# Design review: a helical minibinder against the ABM domain-containing protein from Rhodopseudomonas

Target sequence, ABM domain-containing protein: METDQARAIHLKLRCRGPDGQDLIDYLREAAPFYQELPGVTIRLLRNVERPGEFVEIVEYATREAFDADQIRIAEDQQMLKLLGRWRALLTDPPVVEHYEDISTSIG

Starting binder sequence: SARDFADIFPAVLYARWYLDILEDDDDNEEVIRELRELREYTREALRRVVDLLEELAEDGDDSREYNILSHFKNALRRTLDHIDEMLEEREQ

Nobody has measured binding here; every structure and every effect described below was computed by a structure prediction model.

## D20E, E65R and I68L

The starting design was the first template. In its helix 1, Asp20 formed a salt bridge with target Arg87. In helix 3, Glu65 paired with target Arg63, and Ile68 packed against target Asp67 and Ile71. This mutant changed all three at once.

Introduced into this binder, D20E, E65R and I68L together were a predicted setback for binding, so the template stayed as it was. The model did not settle on a reliable pose, leaving no new contacts to describe. E65R probably hurt, since it set a positive charge near Arg63, but the three effects cannot be separated.

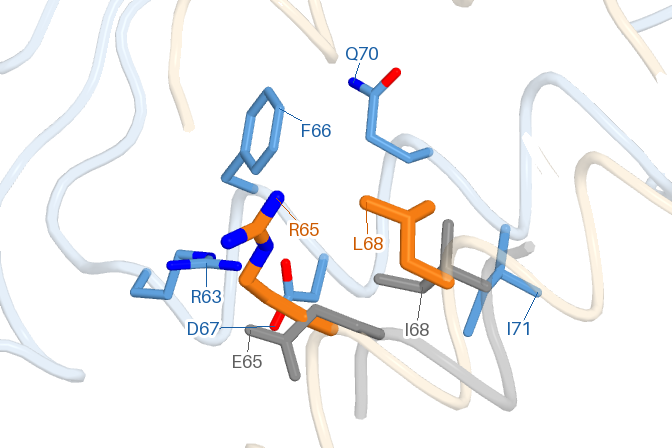
Close-up of I68L and E65R near target Arg63, Phe66, Asp67, Gln70 and Ile71, with old side chains gray, new ones orange and target residues blue. In every panel, a dashed line is a polar contact in that particular model; the text counts only contacts that most of the models share.

## F9P, I21Y, N74D and A75V

Phe9, in helix 1, packed on target Ile73 and Val96. The other three residues sat at the margins: Ile21 (helix 1) grazed target Arg16, while Asn74 and Ala75 (helix 3) grazed target Glu75 and Ala74.

The affinity conferred by this set was predicted to trail that of the template by a wide margin, and the template was kept. The mutant's placement was too uncertain to read contacts from. Proline fits poorly inside a helix and lacks phenylalanine's aromatic ring, so F9P is a likely contributor, though it was not tested alone.

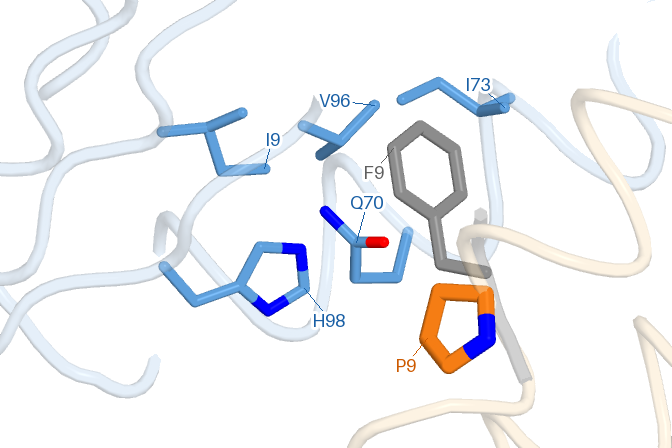
Close-up of F9P, the mutant laid onto the earlier design's pose, with target Ile9, Gln70, Ile73, Val96 and His98.

## R78P

Arg78, in helix 3, used its side chain twice: in a hydrogen bond to the backbone of target Ala74 and in a salt bridge with target Glu75. This mutant carried the one replacement.

Shown here was the binder carrying R78P, which was predicted to underperform the template badly in binding the target. The template did not change. No trustworthy pose came out of the model. Proline has no charge to offer Glu75 and tends to disrupt helices; either could account for the loss.

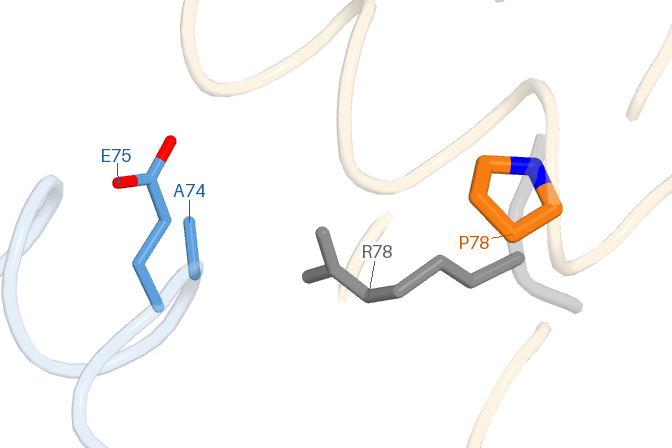
Close-up of R78P beside target Ala74 and Glu75.

## R16F, F72Y and R78Q

Arg16, in helix 1, packed on target Arg87 despite their matching charges. Phe72, in helix 3, packed on target Gln70 and Ala74. Arg78 again supplied its hydrogen bond to Ala74 and its salt bridge with Glu75.

Next to the template, the R16F, F72Y and R78Q mutant was predicted to bind the target worse, and it was not carried forward. Its pose was unreliable. Glutamine is uncharged and cannot replace the salt bridge with Glu75, a plausible part of the deficit, but the set does not show how much each replacement mattered.

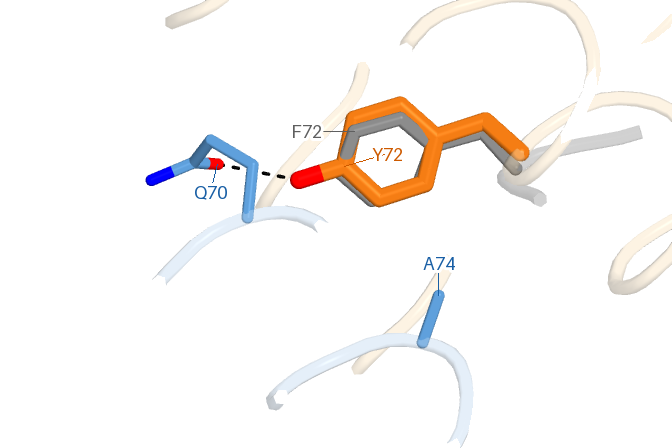
Close-up of F72Y beside target Gln70 and Ala74.

## F5Y, A6I, D20S and R64F

Three of these residues were in helix 1: Phe5 packed on target Phe66, Ala6 on target His98, and Asp20 paired with target Arg87. The fourth, Arg64 in helix 3, packed on target Asp67 and formed a salt bridge with it.

F5Y, A6I, D20S and R64F — predicted call: worse. The template stood. The model gave no dependable position for this mutant. Two of the replacements, D20S and R64F, swapped a charged partner for an uncharged one, which may explain the drop, although neither was isolated.

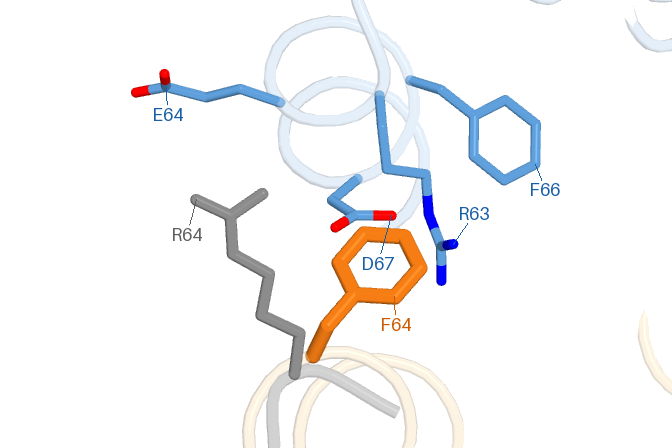
Close-up of R64F, the mutant laid onto the earlier design's pose, with target Arg63, Glu64, Phe66 and Asp67.

## D20E, I68L and R78H

D20E and I68L returned, this time with R78H. In the template, Asp20 paired with target Arg87, Ile68 packed on target Asp67 and Ile71, and Arg78 held Ala74 and Glu75.

The interface with the target after these replacements was plausibly less stable, according to the model, so the template remained. Again the pose could not be trusted. Histidine is a weaker, less reliably charged partner for Glu75 than arginine, which may have contributed; the data do not assign blame among the three.

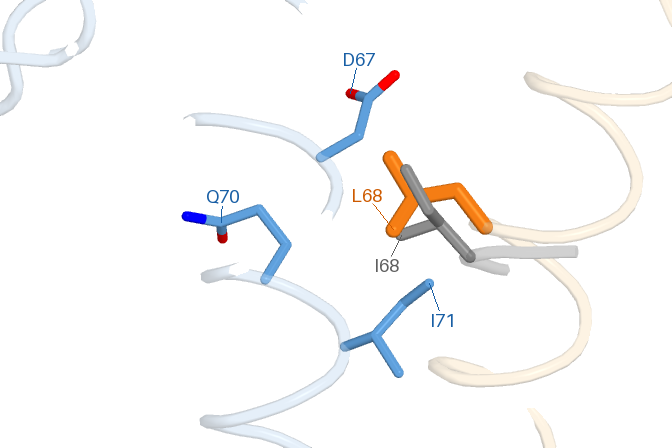
Close-up of I68L with target Asp67, Gln70 and Ile71.

## A6W, R64F, E65K and F72L

Ala6, in helix 1, packed on target His98. The other three residues were in helix 3: Arg64 paired with target Asp67, Glu65 paired with target Arg63, and Phe72 packed on target Gln70 and Ala74.

Introduced into this binder, the set was a large predicted setback for binding, and the template was retained. The mutant could not be placed with confidence. R64F removed one charge partner and E65K reversed another, so lost charge pairing is a reasonable suspect, with the bulk of Trp6 an untested alternative.

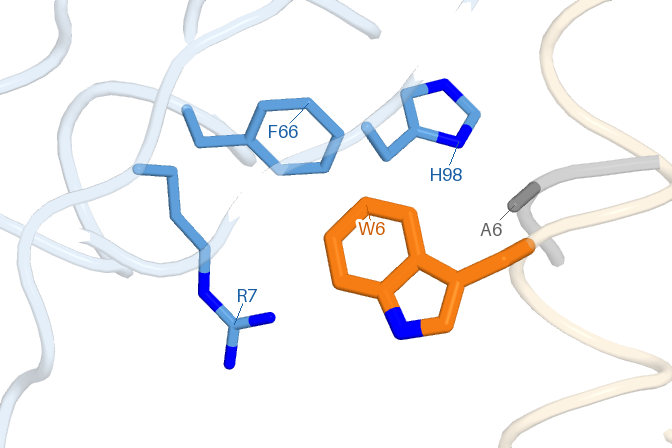
Close-up of A6W with target Arg7, Phe66 and His98.

## F5W, W17R and R64W

Phe5, in helix 1, packed on target Phe66. Trp17, in the same helix, covered target Arg87, Thr91, Asp92 and Pro93. Arg64, in helix 3, packed on and paired with target Asp67.

The affinity conferred by F5W, W17R and R64W was predicted to trail that of the template by a large margin. The template carried on unchanged. No contacts could be read from the uncertain pose. W17R brought a positive charge towards Arg87 in place of an aromatic ring, a likely though unisolated cause.

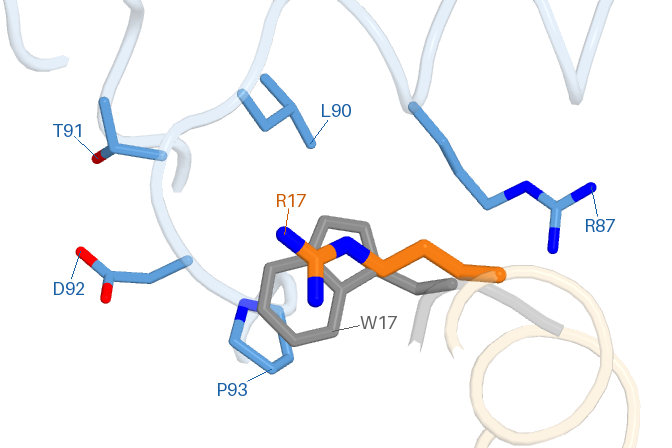
Close-up of W17R with target Arg87, Leu90, Thr91, Asp92 and Pro93.

## Y14V

Tyr14, in helix 1, packed on target Pro93. It was replaced alone.

Shown here was the binder carrying Y14V, which was predicted to match the template in binding the target. It was not adopted, so the starting design was still the template. Val14 only brushed target Pro93 and Pro94. Nearby, Phe9 gained target Gln70 and Trp17 gained Leu90 and Pro94, while Leu13 lost Trp86 and Pro94. These gains and losses may roughly have cancelled.

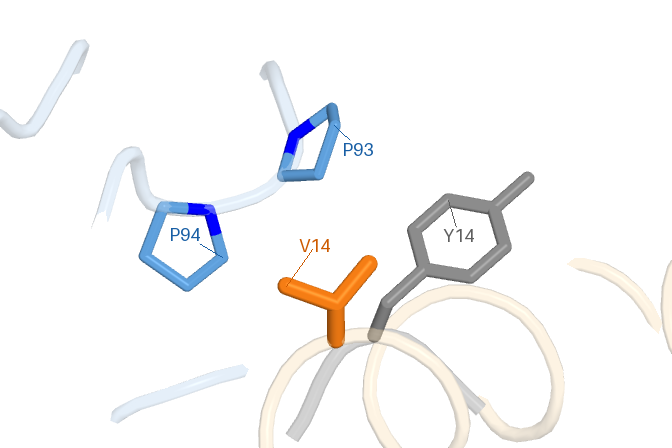
Close-up of Y14V beside target Pro93 and Pro94.

## W17Y

Trp17 was replaced on its own here. In the template it packed on target Arg87, Thr91, Asp92 and Pro93.

Next to the template, the W17Y mutant was predicted to bind the target better, and it became the new template. Tyr17 packed on target Gly84 and Arg87. Phe5 gained target Ile9 and Leu13 gained Leu83, but the Asp20–Arg87 salt bridge disappeared, as did Ile68's contact with Ile71 and Leu13's with Pro94. This balance does not clearly explain the improvement. What can be said is that the smaller side chain kept an aromatic ring at Arg87.

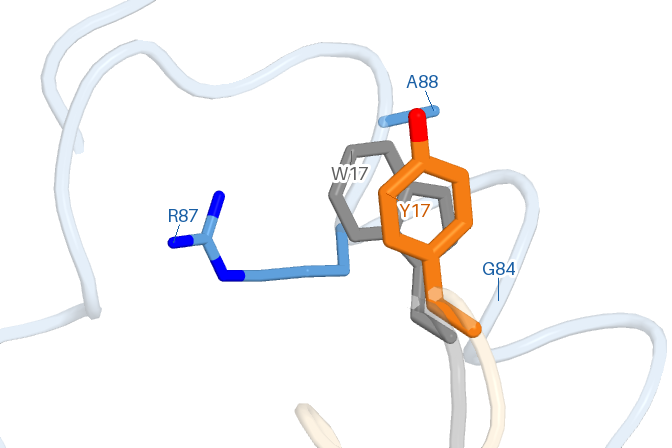
Close-up of W17Y, the old binder laid onto the new pose, with target Gly84, Arg87 and Ala88.

## Y17V, I68R and H71V

In the new template, Tyr17 packed on target Gly84 and Arg87, and Ile68 on Asp67 and Gln70. His71, in helix 3, packed on target Ile71 and Glu75 and hydrogen-bonded to Glu75.

Y17V, I68R and H71V — predicted call: worse. The W17Y design remained the template. Val17 packed on target Leu83 and Arg87, Arg68 on Gln70 alone, and Val71 on Ile71 and Glu75. Ile21 picked up Arg87 and Ala88, but Arg64 stopped packing on Asp67 and Arg78 lost its salt bridge with Glu75. The loss of polar links to Glu75 probably mattered, since valine cannot replace histidine's hydrogen bond.

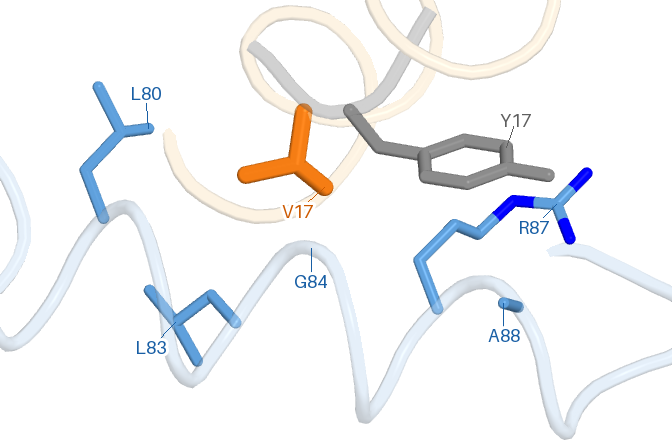
Close-up of Y17V with target Leu80, Leu83, Gly84, Arg87 and Ala88.

## A6N, D24A and E65D

In the template, Ala6 and Asp24 (both helix 1) had no steady contact with the target, and Glu65 (helix 3) only skimmed target Arg63.

The interface with the target after A6N, D24A and E65D was plausibly more stable, by the model's estimate, and this mutant became the template. Asn6 packed on target Val96 and its side chain hydrogen-bonded to the backbone of His98. Asp65 formed a salt bridge with Arg63. Ala24 still touched nothing steadily. The new polar links are a sensible explanation, but the three replacements were not separated.

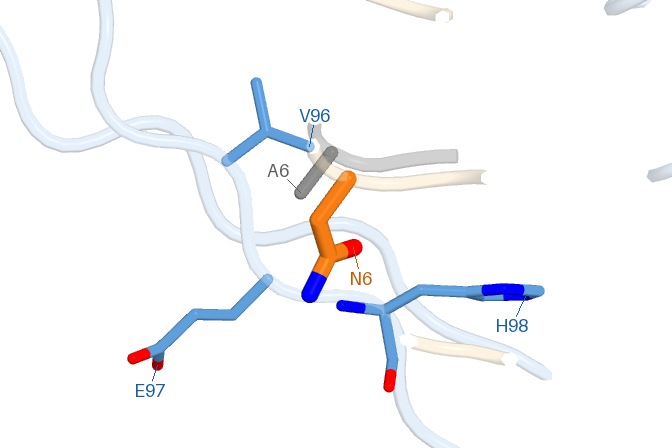
Close-up of A6N with target Val96, Glu97 and His98.

## F5R

Phe5 by now packed on target Ile9, Phe66 and His98. Arginine replaced it, with no other change.

Introduced into this binder, F5R was a large predicted setback for binding, and the template was unchanged. Arg5 formed a salt bridge with target Asp67 but lay near the like charges of Arg7 and Arg63. The pose shifted: Phe9 gained Gln70 and His98, Asn6 lost Val96 and its hydrogen bond to His98, Leu13 lost Leu83, and Arg16 came near Arg87. Crowded positive charge and lost nonpolar packing probably outweighed the new salt bridge.

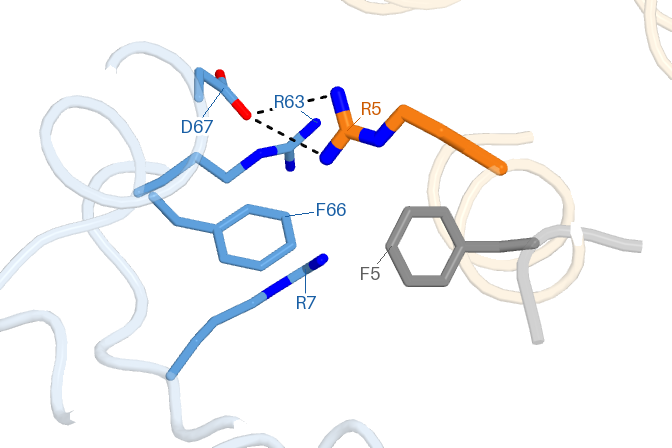
Close-up of F5R, the old binder laid onto the new pose, with target Arg7, Arg63, Phe66 and Asp67.

## I68E

Ile68 packed on target Phe66, Asp67 and Gln70 in the template. This mutant tested glutamate there alone.

The affinity conferred by I68E was predicted to trail that of the template by a wide margin, so the template was kept. The pose was not reliable enough to describe. The likely reason is that a negative charge suits neither Phe66 nor the like-charged Asp67.

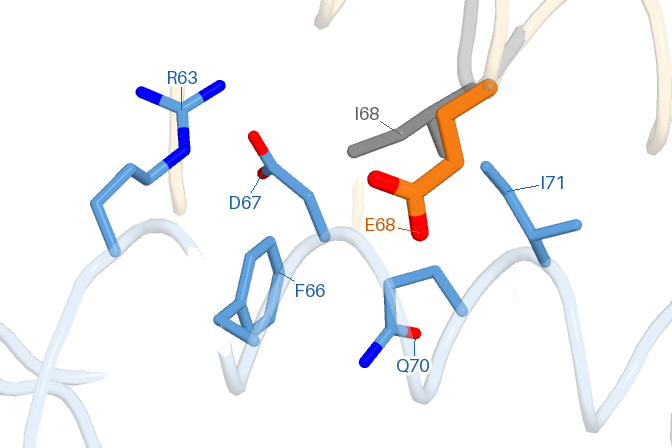
Close-up of I68E, the mutant laid onto the earlier design's pose, with target Arg63, Phe66, Asp67, Gln70 and Ile71.

## Y17L, D62N and A75L

Tyr17 packed on target Arg87 and Ala88. Asp62, in a loop, formed a salt bridge with target Arg63, and Ala75, in helix 3, packed on target Ala74.

Shown here was the binder carrying Y17L, D62N and A75L, which was predicted to underperform the template. It was set aside. Leu17 packed on target Leu83, Trp86 and Arg87, Asn62 had no steady contact, and Leu75 merely grazed Ala74. Leu13 lost Leu83 and Phe72 lost Ala74. The missing charge pair at Arg63 may be part of the cause.

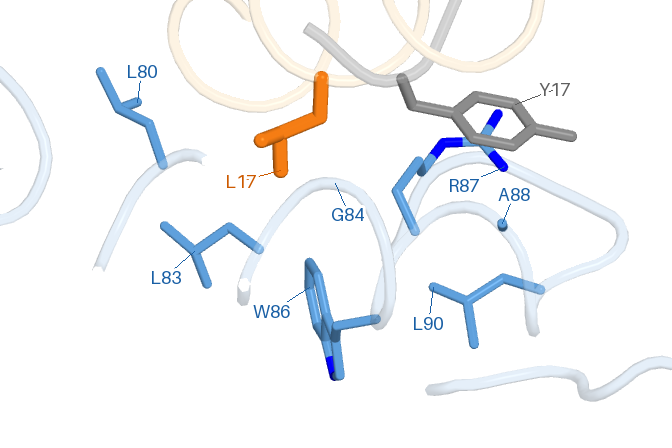
Close-up of Y17L with target Leu80, Leu83, Gly84, Trp86, Arg87, Ala88 and Leu90.

## R64Q

Arg64 packed on target Arg63 and Asp67 and formed a salt bridge with Asp67, despite the like charge of Arg63 nearby. It was replaced alone.

Next to the template, the R64Q mutant was predicted to bind the target worse, and the template held. Gln64 still packed on Asp67 but, being uncharged, could not keep the salt bridge, which is the probable reason. Tyr14 gained Pro94, and Tyr17 lost Ala88.

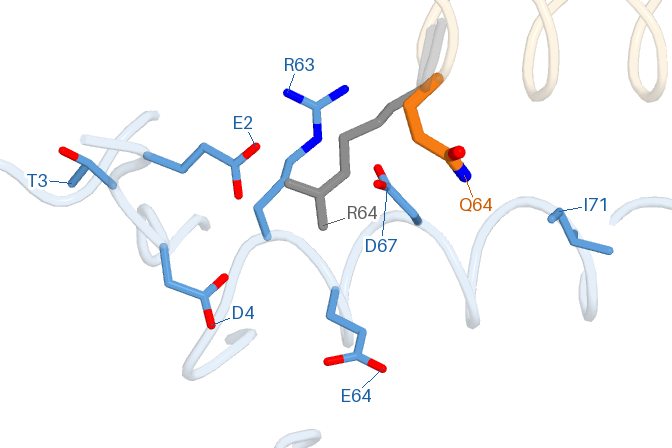
Close-up of R64Q with target Glu2, Thr3, Asp4, Arg63, Glu64, Asp67 and Ile71.

## F5N

Phe5, packed on target Ile9, Phe66 and His98, was replaced by asparagine alone.

F5N — predicted call: worse. The template was unchanged. Asn5 had no steady contact with the target. The pose shifted, Asn6 lost its hydrogen bond to His98, and Tyr17 no longer packed on Arg87. A small polar side chain probably could not make up for the lost aromatic packing.

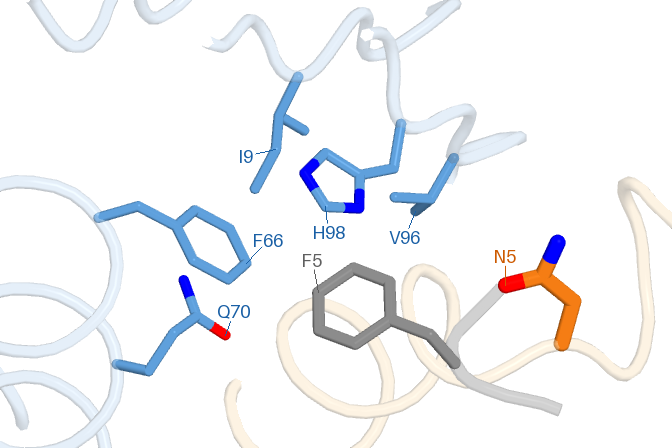
Close-up of F5N with target Ile9, Phe66, Gln70, Val96 and His98.

## F5R, P10K, R16S and I68L

F5R came back with three companions. In the template, Phe5 packed on target Ile9, Phe66 and His98, Pro10 (helix 1) on Val96, and Ile68 on Phe66, Asp67 and Gln70. Arg16 barely reached target Leu80.

The interface with the target after F5R, P10K, R16S and I68L was plausibly much more stable, in the model's prediction, and this mutant became the template. The pose shifted. Arg5 now paired with target Glu2 and packed on Phe66, though still near Arg7 and Arg63. Lys10 packed on Val96 and His98, Ser16 on Arg87, and Leu68 on Asp67 and Ile71. Phe9 gained Gln70, and Tyr17 hydrogen-bonded to the backbone of Leu90. Asn6 exchanged its earlier contacts for packing on His98, and Leu13 lost Leu83. Arg5's new partner, Glu2, may help explain the contrast with F5R alone, but the gain belongs to the set.

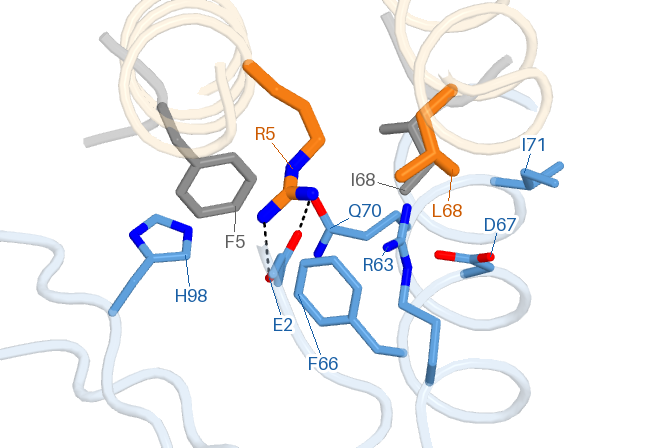
Close-up of I68L and F5R with target Glu2, Arg63, Phe66, Asp67, Gln70, Ile71 and His98.

## The final design

The last mutant was the best overall, predicted to bind far better than the starting design, with a confidently modelled interface.

Final binder sequence: SARDRNDIFKAVLYASYYLDILEADDDNEEVIRELRELREYTREALRRVVDLLEELAEDGDDSRDYNLLSHFKNALRRTLDHIDEMLEEREQ

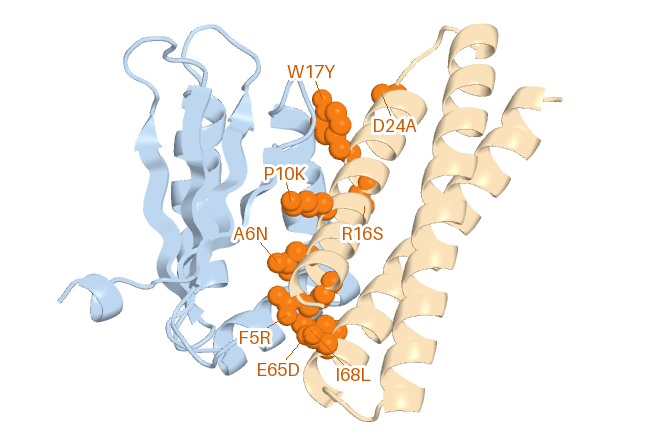
The whole final complex, target pale blue and binder pale orange, with side chains that differ from the start as orange spheres.

## What this target wants from a binder

The predictions favor a binder that matches the target's charges around a nonpolar core. In helix 3, they favor arginine at 78 for Ala74 and Glu75; proline alone was far worse, and glutamine and histidine appeared only in losing sets. They favor arginine at 64 too, where glutamine alone was worse. An acid suits position 65, opposite Arg63, while lysine and arginine there appeared only in losing sets.

Position 68 favors a nonpolar side chain. Isoleucine served well and leucine was in the final set, although leucine also appeared in two losing sets; glutamate alone was far worse. Phe72 and His71 are best left alone, as their replacements were tried only in losing combinations.

In helix 1, tyrosine is the favored choice at 17, having beaten tryptophan directly; arginine, valine and leucine all came in losing sets. Phe9 packs on the nonpolar strands and should stay, and Asp20 is worth keeping for Arg87, though its salt bridge was absent from one improved design. Position 14 looks tolerant, since valine matched tyrosine.

Position 5 depends on its surroundings. Phenylalanine was better than asparagine or arginine when each was tested alone, yet arginine succeeded alongside Lys10, Ser16 and Leu68. Those four are best treated as a package, and Asn6 with Asp65 and Ala24 as another. Above all, the predictions advise against proline within the contacting helices, negative charge beside Asp67, and positive charge added near Arg63 or Arg87 without an acidic partner.